Editing a helical minibinder against a SnoaL-like protein

A binder at this site has to cover a surface of beta strands and loops where aromatic and aliphatic side chains lie among acids and bases. The chemical problem is to bury the greasy parts without stranding a charge or polar group. The target was a SnoaL-like domain-containing protein from Hyphomicrobiales, possibly a single domain of it. All structures and binding effects here were computed, and none was measured in a laboratory.

Target sequence: MPKFSKKQWITDYLAALSKMAVGDTLSVFLHPQIEQVEFPNALTKQKTTRDLAAMLQGAEAGRKVLQGQSFEIVNYMEDDQNGALAEVIWTGKLAVPIGSLQPGDEMKAHFAWVFEFKEQKIFRQRNYDCFEPF

Starting minibinder, 79 residues: SSAERLFDEQEREIDRYAERMDDDDGRPFVRVARIMLESLREYYYTNDGRFPEEDLDEFRSSVRLLRRFARSYERQRRR

A model of the two together, with the target as the first chain:
């Protein structure tokens, strides 16, 4: 029996996000009582805490703002328990204007995402997002 | 302010850890810690330097988790 891999889970989760997953395709990675914290950044000026429903709603909204996106893991770390952390390069192709960027332009960011697992699902996620200037 | 002191202390601690690593490529811990600090600095410095106690606790929890990762990595190297 293959044992649970936090790294593979996060890799598959990010791959689903890269495909603009919504609904059950996204929620299969997430604990029903997940807490996501998005710290303030260039796109989200206020610290935002989301439960599962809010995360799924955000994924739906993302399809209206982005033509596509990608998540590339640059560095990965984990402990011997339930914790993991990924450094991710994000690129997004815009469907709407944002700042000086127009539809079809790409936005780039560097993410530090901190994960906690429970029952082999993502139970807590903390997003530190640093966007390149746009 | 207490937030400014926190950011300065964390930045110095990251720098000291990087010096101990003796590694030009940098460690995953150092790179990620700097991204975290930069993200918080953009918001909290522009938000009049305020750092609500709740957010401070969350940040400390994240730093504690990063230190657990660093210790685990160091143990693997000694094996």

Each step edited the best design so far, called the reference.

The first step was I35N, in the binder's second helix. The starting design could not be placed reliably on the target, so Ile35 had no known partners. Predicted affinity stayed about level. The asparagine variant was equally hard to place, and the start remained the reference.

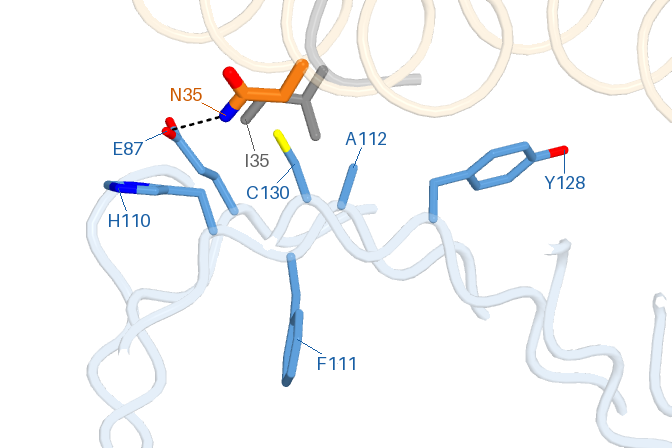
I35N near target Glu87, His110 and Ala112, with the old side chain gray, the new one orange and target residues blue. Here and below, any dashes link polar atoms that lie close in one sampled model; the text follows the consensus of the predictions, so the two can differ.

Next came L40I, on the same helix, where Leu40 likewise had no assignable contacts. Predicted affinity rose, and this became the reference. The complex now had a credible arrangement, with Ile40 against target Phe39 and Tyr128. Since the two side chains are isomers, shape probably mattered more than greasiness.

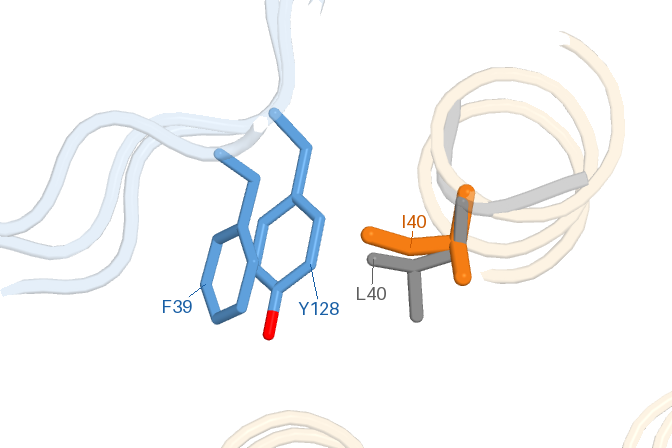
L40I with target Phe39 and Tyr128.

In the third helix, E58R reversed the charge of a glutamate that formed a salt bridge with target Lys47. The prediction hardly moved, and the edit was not kept. Arg58 paired with target Glu35, touched Val37 and made a backbone hydrogen bond to Arg126, but also sat near the positive Lys47. Gains and repulsion may have cancelled.

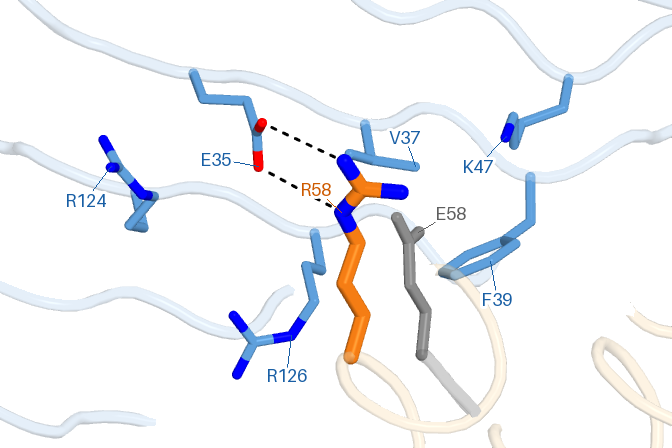
E58R with target Glu35, Val37, Lys47 and Arg126.

M36Y replaced a second-helix methionine that rested on target Tyr128. This was predicted to destabilize the complex and was dropped. No dependable binding mode remained; perhaps a rigid ring could not fit where the flexible methionine had.

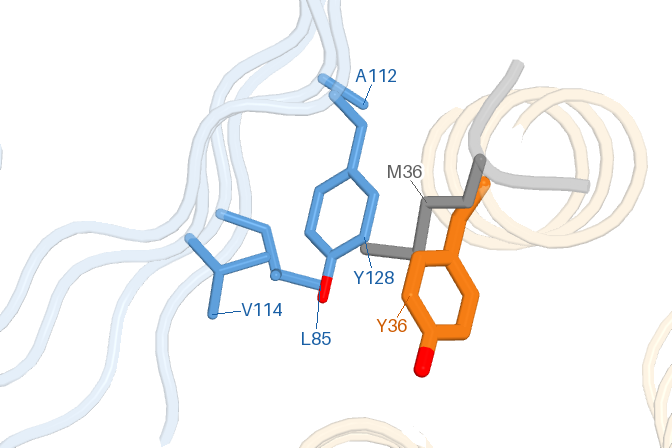
M36Y with target Leu85, Val114 and Tyr128.

E58Q removed the charge from the glutamate paired with target Lys47. It came out about even in the prediction, leaving the reference in place. Gln58 hydrogen-bonded to that lysine and leaned on target Phe39, which apparently made up for the salt bridge.

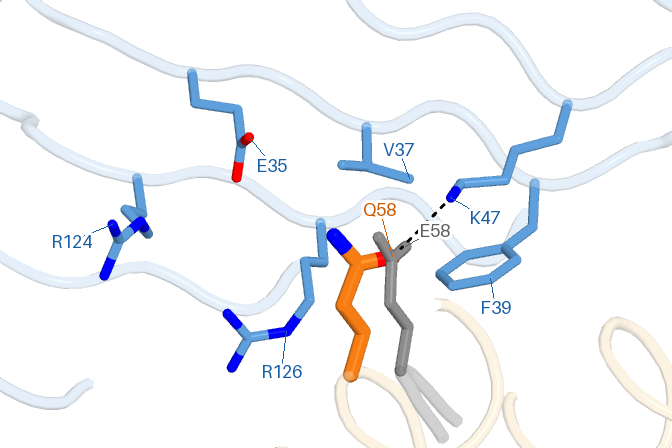
E58Q with target Phe39 and Lys47.

N47G removed a second-helix side chain that had no persistent contact with the target. Predicted affinity was essentially unchanged, and Asn47 stayed. Glycine found no partner either, consistent with a position outside the interface.

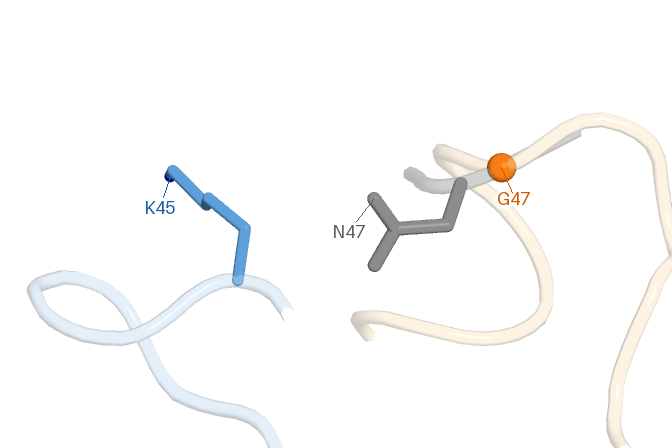
N47G with target Lys45.

Y43M and S62K came together. Tyr43, in the second helix, lay against target Pro40, while Ser62, in the third, hydrogen-bonded to target Arg126 and Tyr128. Predicted affinity fell sharply and both were discarded. The model could no longer settle on a placement. A lysine beside an arginine could be repulsive, but losing the ring on the proline might have mattered as much.

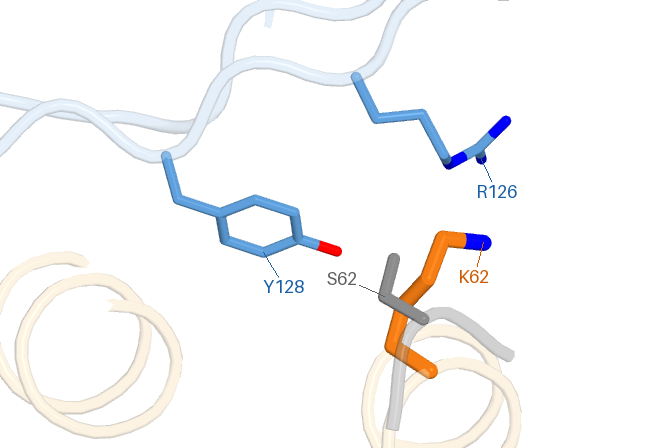
S62K with target Arg126 and Tyr128.

The next pair was Y43F, at the tyrosine on target Pro40, and L65F, at a third-helix leucine that only grazed target Asp79 and Val114. It came out behind in the prediction and was set aside. With no trustworthy structure, the missing hydroxyl and the added bulk could not be told apart as causes.

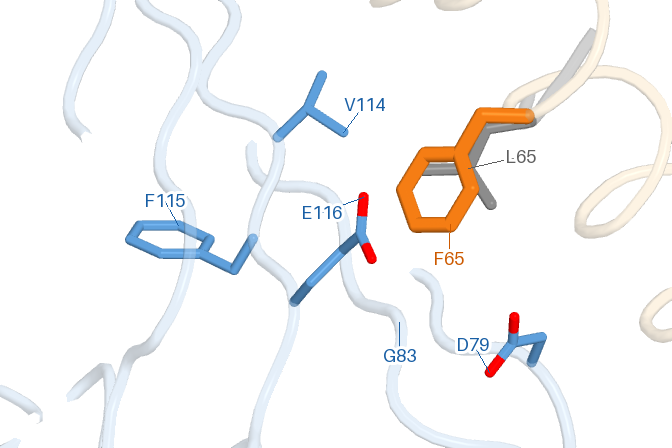
L65F with target Asp79, Val114 and Glu116.

S39A and R68T altered a second-helix serine touching target Tyr128 and a third-helix arginine salt-bridged to target Asp79. The pair was expected to reduce affinity, though with some doubt, and was not kept. Docking again became uncertain. Losing the ion pair was a plausible cost, but neither edit was tested alone.

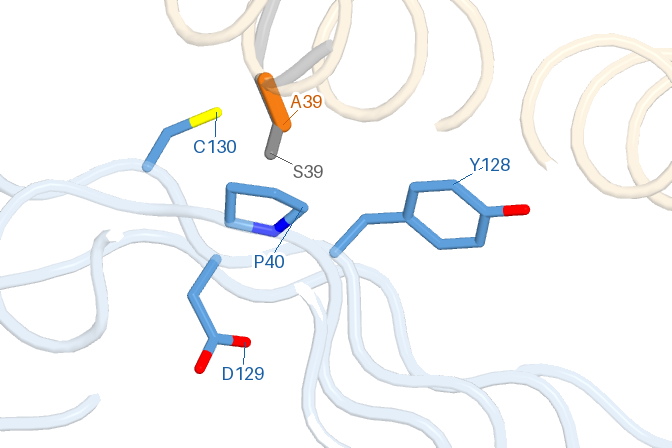
S39A with target Pro40, Tyr128 and Asp129.

F59W enlarged a third-helix ring that sat against target Tyr128. Predicted affinity rose substantially, making this the reference. Trp59 itself only brushed that tyrosine, so its own contacts did not explain the gain. Elsewhere, binder Glu58 gained a salt bridge to target Arg126, binder Arg68 hydrogen-bonded to target Asn82, and binder Val32 traded target Met77 for Ala86, while binder Ile35 left target His110. The larger ring may have adjusted how the helices sat.

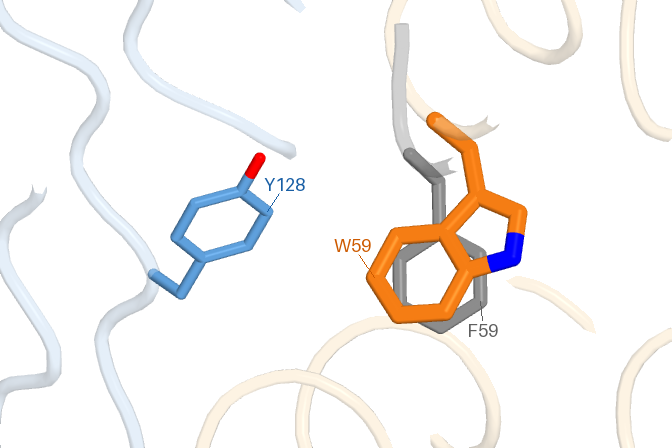
F59W with target Tyr128.

I40V shortened the isoleucine, which in this reference lay on target Phe39. The variant fell behind in the prediction, so isoleucine stayed. Val40 touched target Phe39 and Tyr128, but binder Ser72 lost its hydrogen bond to the backbone of target Asp80. Valine shares isoleucine's beta branch, so branching alone seemed insufficient without the extra carbon.

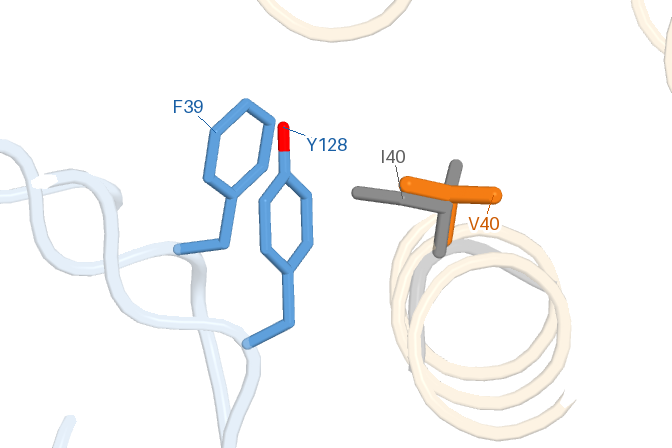
I40V with target Phe39 and Tyr128.

S39N put an amide in place of the serine beside target Tyr128. It was predicted to stabilize the complex and was carried forward. Asn39 kept that contact and added hydrogen bonds to the backbone of target Pro40 and Asp129. The amide probably reached main-chain groups that serine was too short to engage.

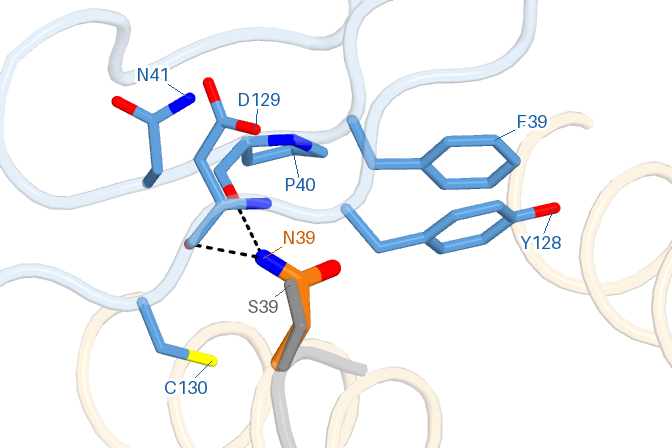
S39N with target Pro40, Tyr128 and Asp129.

D25N, in a binder loop, was combined with E54D, in the third helix. The old residues made only glancing contact with target Met77 and Lys47, respectively. The pair came out ahead in the prediction and became the reference. Both contacts stayed marginal, while binder Phe29 gained packing against target Leu85. The benefit may have been indirect and could not be assigned to either edit.

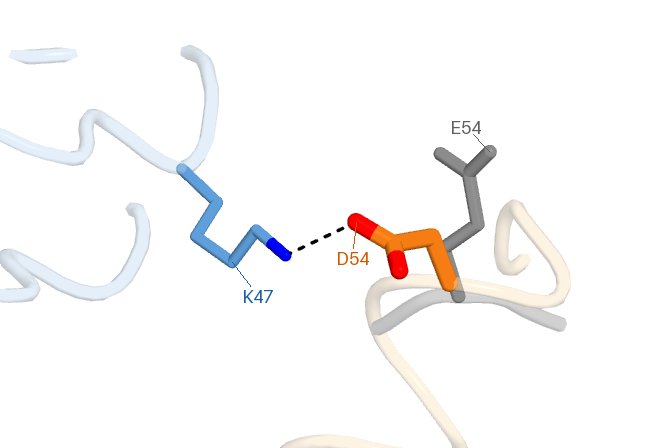
E54D with target Lys47.

N39Y swapped the amide bonded to the backbone of target Pro40 and Asp129 for a large ring. Predicted affinity dropped steeply, and asparagine was retained. Tyr39 touched target Phe39, Pro40, Tyr128 and Cys130 and kept the Pro40 hydrogen bond, but lost the one to Asp129. Binder Arg31 also came away from target Asn75, and binder Val32 from target Ala86 and Ala112. The ring seemed to buy local packing by displacing the rest of the helix.

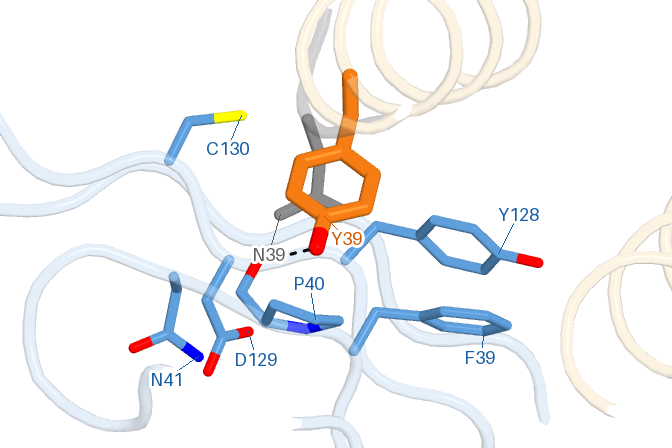
N39Y with target Phe39, Pro40, Tyr128, Asp129 and Cys130.

I40E introduced an acid where isoleucine met target Phe39. This was expected to reduce affinity and was not adopted. Glu40 still touched the ring, but probably paid for shedding water without gaining a charged partner.

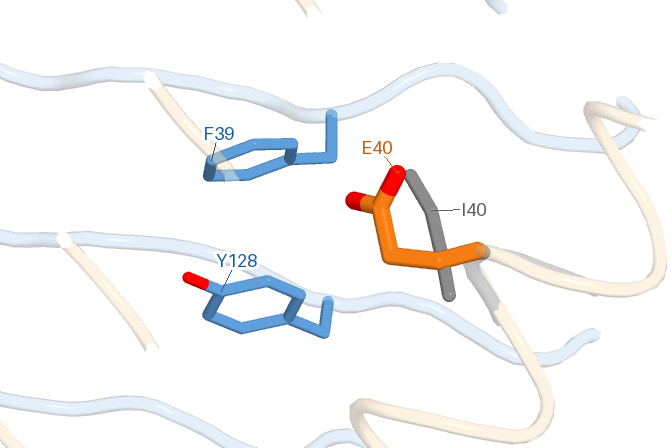
I40E with target Phe39 and Tyr128.

I40A trimmed the same isoleucine on target Phe39, while R68F replaced an arginine that bridged to target Asp79 and Glu116 and hydrogen-bonded to Asn82. The design came out far behind in the prediction and was discarded. It had no reliable placement. Nonpolar bulk and charge pairing had been removed together, so their shares of the loss were unknown.

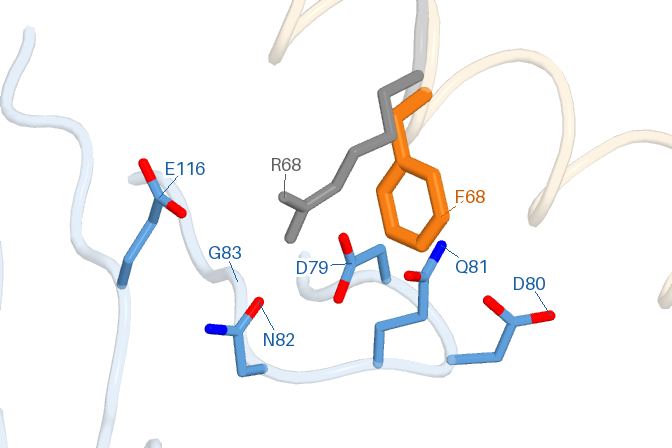
R68F, with the variant laid onto the earlier design's pose, near target Asp79, Asn82 and Glu116.

E58D and S62D placed aspartates a turn apart on the third helix. Glu58 had touched target Phe39 and Lys47 and paired with Arg126; Ser62 had hydrogen-bonded to target Arg126 and Tyr128. The pair was expected to enhance affinity and was kept. Asp58 formed salt bridges with target Lys47 and Arg126, while Asp62 paired with Arg126 and preserved the Tyr128 hydrogen bond. Nonpolar packing also shifted, with binder Met36 reaching target Val114 as binder Phe69 left it. Matching this basic patch probably helped, though neither edit was isolated.

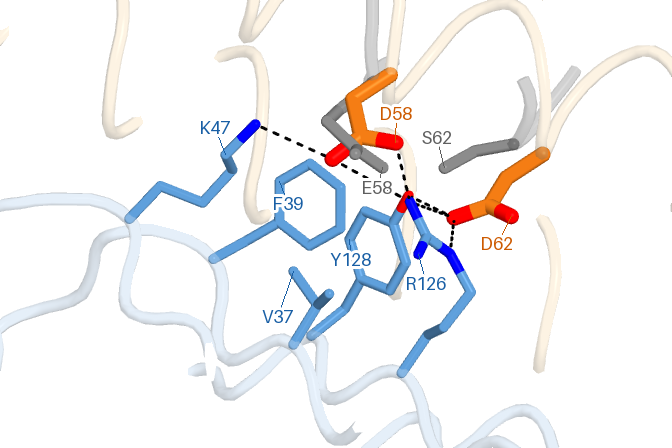
E58D and S62D with target Phe39, Lys47, Arg126 and Tyr128.

That design was the best overall, carrying D25N, S39N, L40I, E54D, E58D, F59W and S62D. It came out far ahead of the start in the prediction, with a confidently modelled interface.

Final sequence: SSAERLFDEQEREIDRYAERMDDDNGRPFVRVARIMLENIREYYYTNDGRFPEDDLDDWRSDVRLLRRFARSYERQRRR

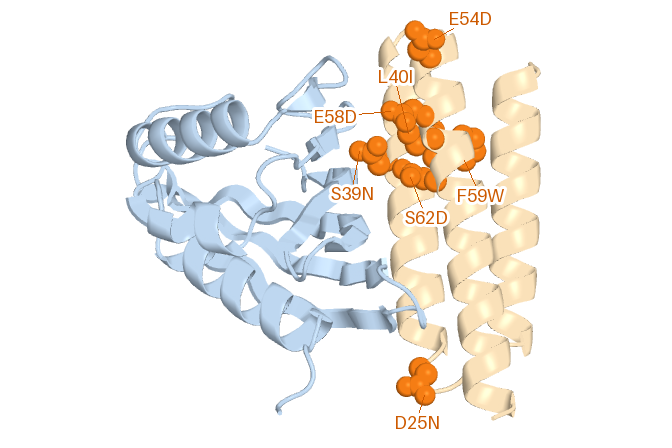
The final complex, with the target pale blue, the binder pale orange and side chains that differ from the start as orange spheres.

The predictions favored a well-fitted nonpolar center around target Phe39 and Tyr128, supplied by binder Met36, Ile40 and Trp59, with Tyr43 on target Pro40. Binder position 39 did best with a compact amide able to reach the target backbone. In the final model, binder Phe29, Val32, Ile35, Leu66 and Phe69 extended the packing across the strands bearing target Met77, Leu85 and Ala112, though most of these were never edited.

Around that center, the predictions favored complementary charge: aspartates together at binder positions 58 and 62 facing target Lys47 and Arg126, and Arg68 facing target Asp79 and Glu116. The evidence for these came from paired edits, and position 58 also tolerated glutamine or arginine. The choices to avoid, by the same predictions, were tyrosine at binder position 36 or 39, and leucine, a smaller side chain or an acid at 40. More contacts at one residue were no guarantee of higher predicted affinity when the rest of the helix lost its fit.